Interviewer: Which surface does this nanobody cover on its target, the TR mART core domain of mouse ecto-ADP-ribosyltransferase 4?

The target sequence is: KYYSRAWQKAHLTWLNQAKALPESMTPVHAVAIVVFTLNLNVSSDLAKAMARAAGSPGQYSQSFHFKYLHYYLTSAIQLLRKDSSTKNGSLCYKVYHGMKDVSIGANVGSTIRFGQFLSASLLKEETRVSGNQTLFTIFTCLGASVQDFSLRKEVLIPPYELFEVVSKSGSPKGDLINLRSAGNMS

The starting binder is: DVQLVESGGGLVQAGGSLRLSCAASGFTLSDFFMYWGRQAPGKGREWVSGIDPEGGETAYAKSVKGRFTISRDNAKNTLYLQMNNLKPEDTALYYCARIDYNTTFIEYWGQGTQVTVSS

Predicted structure:
Amino acid sequence: KYYSRAWQKAHLTWLNQAKALPESMTPVHAVAIVVFTLNLNVSSDLAKAMARAAGSPGQYSQSFHFKYLHYYLTSAIQLLRKDSSTKNGSLCYKVYHGMKDVSIGANVGSTIRFGQFLSASLLKEETRVSGNQTLFTIFTCLGASVQDFSLRKEVLIPPYELFEVVSKSGSPKGDLINLRSAGNMS
Amino acid sequence: DVQLVESGGGLVQAGGSLRLSCAASGFTLSDFFMYWGRQAPGKGREWVSGIDPEGGETAYAKSVKGRFTISRDNAKNTLYLQMNNLKPEDTALYYCARIDYNTTFIEYWGQGTQVTVSS
Repeated sequence: KYYSRAWQKAHLTWLNQAKALPESMTPVHAVAIVVFTLNLNVSSDLAKAMARAAGSPGQYSQSFHFKYLHYYLTSAIQLLRKDSSTKNGSLCYKVYHGMKDVSIGANVGSTIRFGQFLSASLLKEETRVSGNQTLFTIFTCLGASVQDFSLRKEVLIPPYELFEVVSKSGSPKGDLINLRSAGNMS
Repeated sequence: DVQLVESGGGLVQAGGSLRLSCAASGFTLSDFFMYWGRQAPGKGREWVSGIDPEGGETAYAKSVKGRFTISRDNAKNTLYLQMNNLKPEDTALYYCARIDYNTTFIEYWGQGTQVTVSS
């Protein structure tokens, strides 16, 4: 029920500020981006559902809201990237994301995957984390800019993108980790 | 059977008004998010106005805000778009649509009604 209301409110929000959509992108694609980037409960619950599906796929398949949100986010990223490549410019972005209480045991040179949709800021000063944190600087080449749909300058990184750990260091507030795209899982 | 049938389009001079209707059958219109969209020849679909099911909160595209009003009549199961101060750039096929954010996320839309605004 709160998911339906979150989608409805996101639709009204997007409509008030709507721009033309890329070819083949539907209203529901746009609203999926809005609900995910603006509603932390929805984004957190999707991440939890995806993690449970990795251990127990049957449980994830029973969630109507997460099936459609996952589908529409994946499709939206692909459509936005297709539109951007036909216009011009780089399809890679340098973005920033902080995660509370996350520790990565992988060494420099190893490959990791977040396994969730990740909203990361184009502006380093806009990462919001309190307490201990791991701050990621991410060079993503499969993500899509969603700034036309979000109130902030953000890139949405798909769960299937692989990253190489380029560097890893400590700071008084936690680890600083630099990642670069290593493609997708084939 | 879900059906949406638009009517009320036509030829109108710039500055004029039209009221579009969207008769819904096979479902209760007020249970769903409803919207009007439009498509001009050779252009992509453009969102015009929407209304949510709870409370009837509305939203408008920037290009029509202040000139168009979306409303619904639950007794008639009908959605309306009042269009005032029409401009040549409002010329398009106007359609209504239903989105099911509760279960299927399927979007249904009608065949549309043509609005032509002459200068």

Designer: A mostly helical patch, including target Trp7, Gln8, His11, Leu12, Leu15 and Tyr68, with positively charged Arg5 and Lys9 alongside. All three binder CDR loops reach it, as does framework Trp47. Every structure and binding effect here is inferred by computation, not measured.

Interviewer: Each round builds on the working design, the best so far. What does T103S do to the starting binder?

Designer: It is predicted to be tolerated, with no real gain. In CDR3, binder Thr103 grazes target Phe64 and Tyr68, whereas serine makes a backbone hydrogen bond to Tyr68. Other contacts come and go, perhaps cancelling out. The working design keeps threonine.

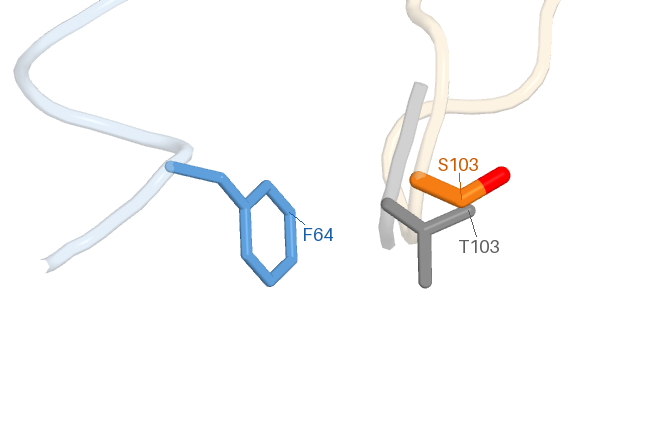
T103S is shown with target Phe64, with the old side chain gray, the new one orange and the target residue blue. Here and below, any dashes link polar atoms that lie close in one sampled model; the text goes by what most predictions agree on, which may be fewer bonds.

Interviewer: What about A59R with Y101N?

Designer: The pair is predicted to bind worse and is dropped. Binder Ala59 lies against target Leu12 and Leu15, while binder Tyr101 meets target Trp7, Gln8 and His11, hydrogen bonding to the histidine. The variant has no reliable placement. Either a long, charged side chain beside the leucines or the missing ring could be responsible.

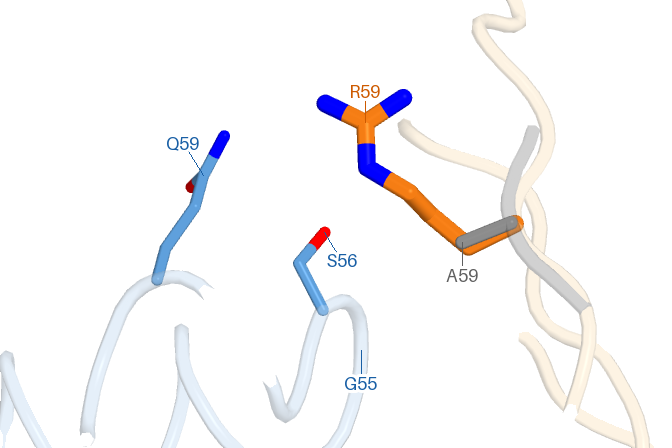
A59R is shown with target Gly55, Ser56 and Gln59, the old binder overlaid on the new pose.

Interviewer: And F33I with E54W?

Designer: Together they are expected to hurt, so neither stays. In CDR1, binder Phe33 covers target Gln8, His11 and Leu12, while binder Glu54 has no consistent partner at this stage. Isoleucine may cover that patch less well, but the new arrangement is uncertain and the two effects cannot be separated.

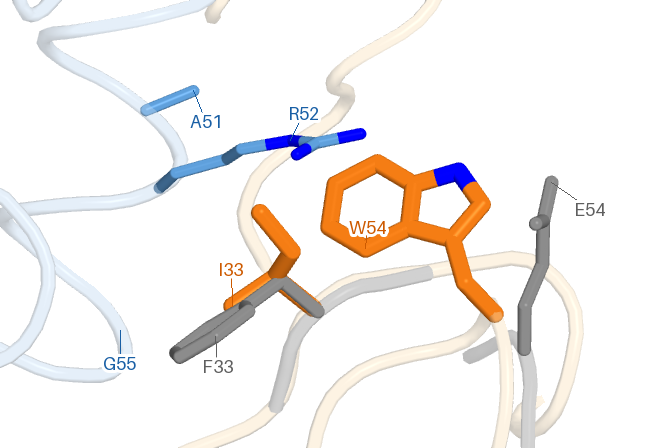
F33I and E54W are shown with target Ala51, Arg52 and Gly55, the old binder overlaid on the new pose.

Interviewer: How does N102D fare?

Designer: It is computed to be slightly favorable and enters the working design. Binder Asn102 hydrogen bonds to target Ser4. Aspartate only brushes that serine, while binder Tyr101 now rests against it. These contacts do not clearly explain the gain, though a negative charge may suit the vicinity of target Lys1.

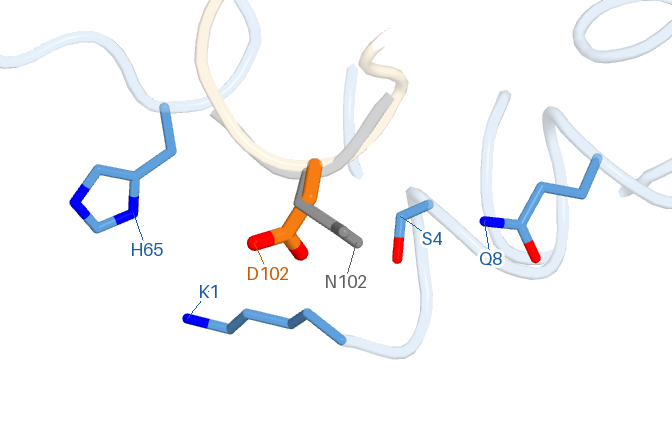
N102D is shown with target Lys1, Ser4, Gln8 and His65.

Interviewer: What happens with Y101I?

Designer: This variant is expected to be a far weaker binder, so tyrosine stays. Binder Tyr101 spans target Ser4, Trp7, Gln8 and His11, and with isoleucine no dependable pose emerges. Isoleucine offers neither a flat ring nor a hydroxyl. A need for the ring would also fit the earlier round containing asparagine here.

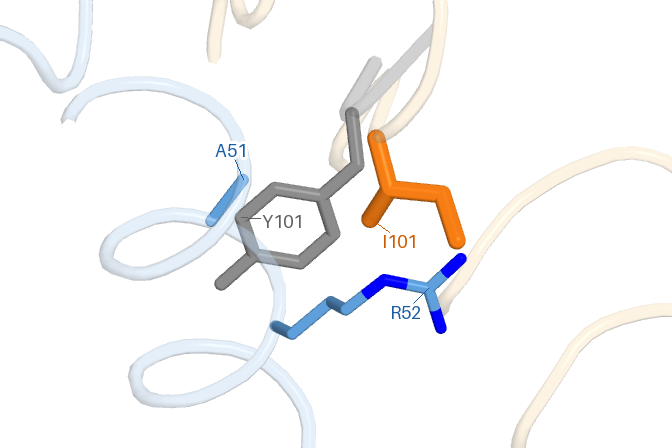
Y101I is shown with target Ala51 and Arg52, the old binder overlaid on the new pose.

Interviewer: And G50F, in CDR2?

Designer: It is predicted to be severely damaging and is discarded. Binder Gly50 sits just within reach of target Leu12 and Leu15. Phenylalanine suits leucines chemically, but there may be no room for it. The variant cannot be placed with confidence, so crowding remains an inference.

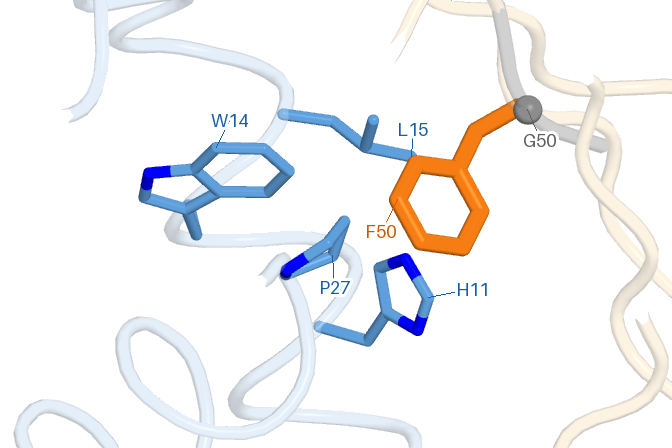
G50F is shown with target His11, Trp14, Leu15 and Pro27, the old binder overlaid on the new pose.

Interviewer: What comes of P53S with E54D?

Designer: The pair is predicted to bind better, and both carry forward. Binder Pro53 simply leans on target Gln8, whereas serine hydrogen bonds to it through both backbone and side chain. Binder Glu54 by now has a salt bridge to target Arg5, which the shorter aspartate keeps with less packing. Satisfying the glutamine's polar amide is a plausible benefit, although neither substitution is tested alone.

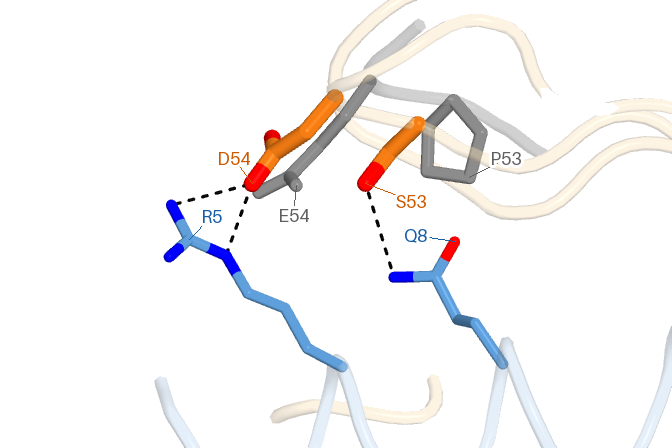
P53S and E54D are shown with target Arg5 and Gln8.

Interviewer: How about G55D with T103K?

Designer: They are expected to help slightly, and both join the working design. Binder Gly55 has no stable contact, but aspartate forms salt bridges with target Arg5 and Lys9. Binder Asp52 also pairs with that lysine. Binder Lys103 only skims target Phe64 and Tyr68, remaining peripheral like threonine. Charge pairing seems the likelier explanation, but the gain belongs to the pair.

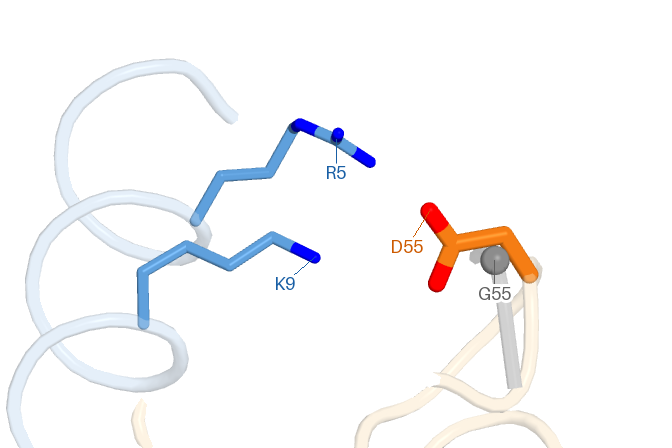
G55D is shown with target Arg5 and Lys9.

Interviewer: What does F105M do?

Designer: It is computed to be unfavorable, so phenylalanine remains. Binder Phe105 nestles against target Trp7 and Tyr68. Methionine keeps both and reaches target Tyr72, while elsewhere binder Asp102 gains polar contacts and binder Asp55 loses its bridge to target Arg5. A rigid ring may fit these aromatic neighbours better than a flexible chain that touches more of them.

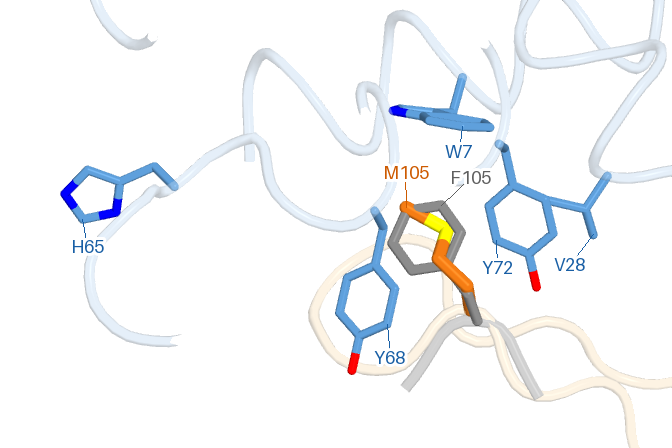
F105M is shown with target Trp7, Val28, His65, Tyr68 and Tyr72.

Interviewer: And A59T with K103F?

Designer: That combination is predicted to bind far worse and is set aside. Beforehand, binder Ala59 fits against target Leu12 and Leu15, and binder Lys103 lightly touches target Phe64 and Tyr68. Afterwards, the pose is too uncertain to read. Both rounds that enlarge Ala59 lose ground, suggesting tight space, but each includes another substitution.

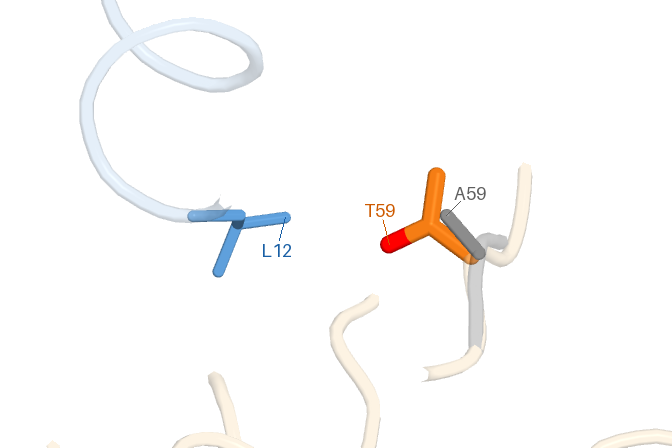
A59T is shown with target Leu12, the old binder overlaid on the new pose.

Interviewer: What is the effect of I99S?

Designer: It is expected to hurt, and isoleucine is retained. Either residue at binder position 99 makes only glancing contact with target His11, which explains little. However, binder Asp52 and Asp55 both lose their bridges to target Lys9, and packing shifts around binder Trp47. Isoleucine may help hold the binding loops in position.

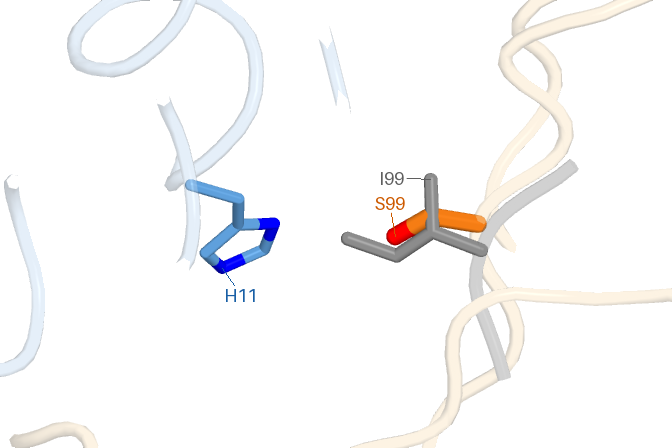
I99S is shown with target His11.

Interviewer: How does D102R turn out?

Designer: The substitution is computed to be strongly unfavorable, so aspartate stays. Binder Asp102 lies at the fringe of target Lys1, Ser4 and His65, and the arginine variant has no trustworthy pose. Bulk or repulsion from the lysine could explain why arginine trails both asparagine and aspartate.

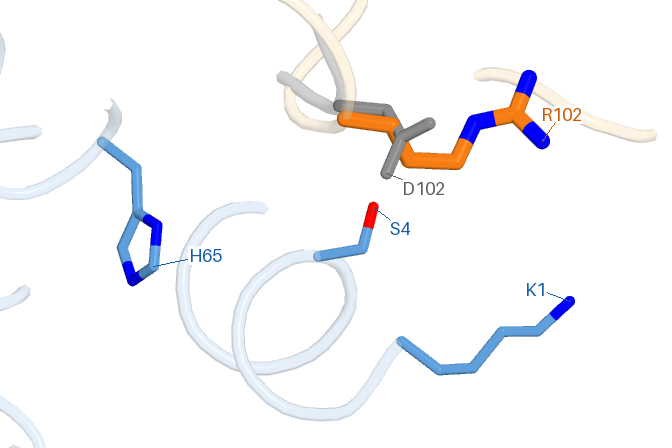
D102R is shown with target Lys1, Ser4 and His65, the old binder overlaid on the new pose.

Interviewer: What about K103Y?

Designer: It is predicted to bind about equally well, and the working design keeps lysine. Binder Lys103 brushes target Phe64 and Tyr68, and tyrosine brushes only Phe64. Contacts appear elsewhere, but binder Asp55 loses target Arg5. As with serine earlier, this position seems to contribute little directly.

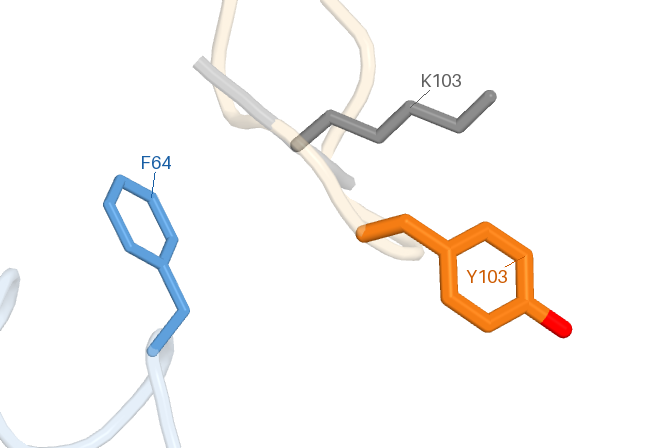
K103Y is shown with target Phe64.

Interviewer: And I106K?

Designer: It is predicted to be advantageous and is kept. Neither isoleucine nor lysine at this binder CDR3 position touches the target consistently, so contacts do not explain the result. Lysine might suit an exposed site or alter the loop's shape.

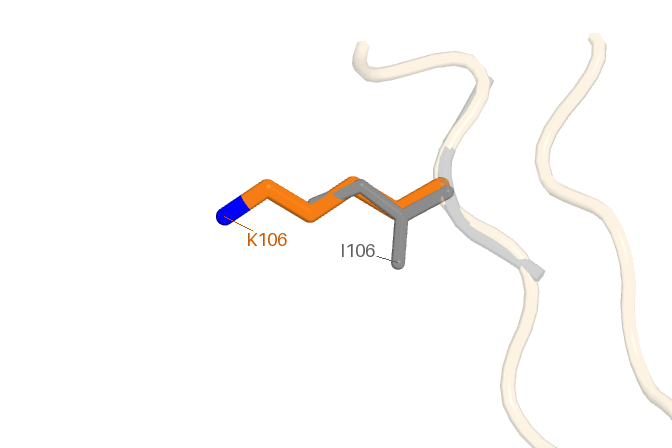
I106K is shown with no target residue near enough to draw.

Interviewer: Which design ranks highest overall?

Designer: The one carrying P53S, E54D, G55D, N102D, T103K and I106K. It is expected to be a far stronger binder than the start, with moderate confidence in its modelled interface.

Its sequence is: DVQLVESGGGLVQAGGSLRLSCAASGFTLSDFFMYWGRQAPGKGREWVSGIDSDDGETAYAKSVKGRFTISRDNAKNTLYLQMNNLKPEDTALYYCARIDYDKTFKEYWGQGTQVTVSS

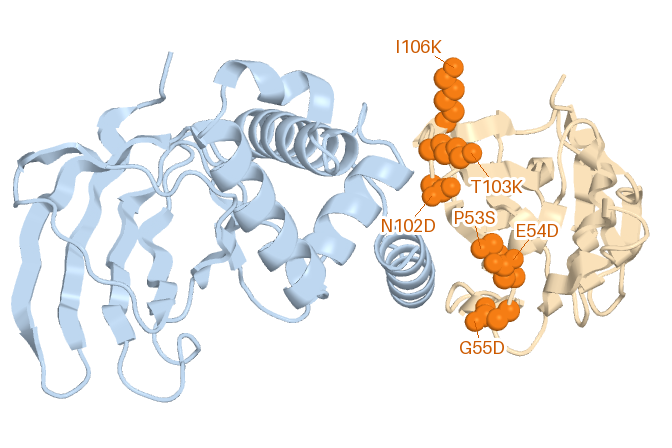
The whole final complex is shown with the target pale blue, the binder pale orange and side chains that differ from the start as orange spheres.

Interviewer: What does this target want from a binder?

Designer: The predictions favor an aromatic core: binder Tyr101 against target Trp7 and His11, binder Phe105 against target Trp7 and Tyr68, and probably binder Phe33 over target Leu12. Binder Tyr35 and Trp47 add packing but are never varied.

Around that core, they favor an acidic CDR2, with binder Asp52, Asp55 and Glu57 pairing with target Lys9, and binder Ser53 hydrogen bonding to target Gln8. In the binder's CDR3, they prefer Ile99, Lys106 and, slightly, Asp102 despite little direct contact, while position 103 accepts several side chains. They disfavor removing the core rings, putting arginine at binder position 102, and adding bulk at binder Gly50 or, less certainly, Ala59.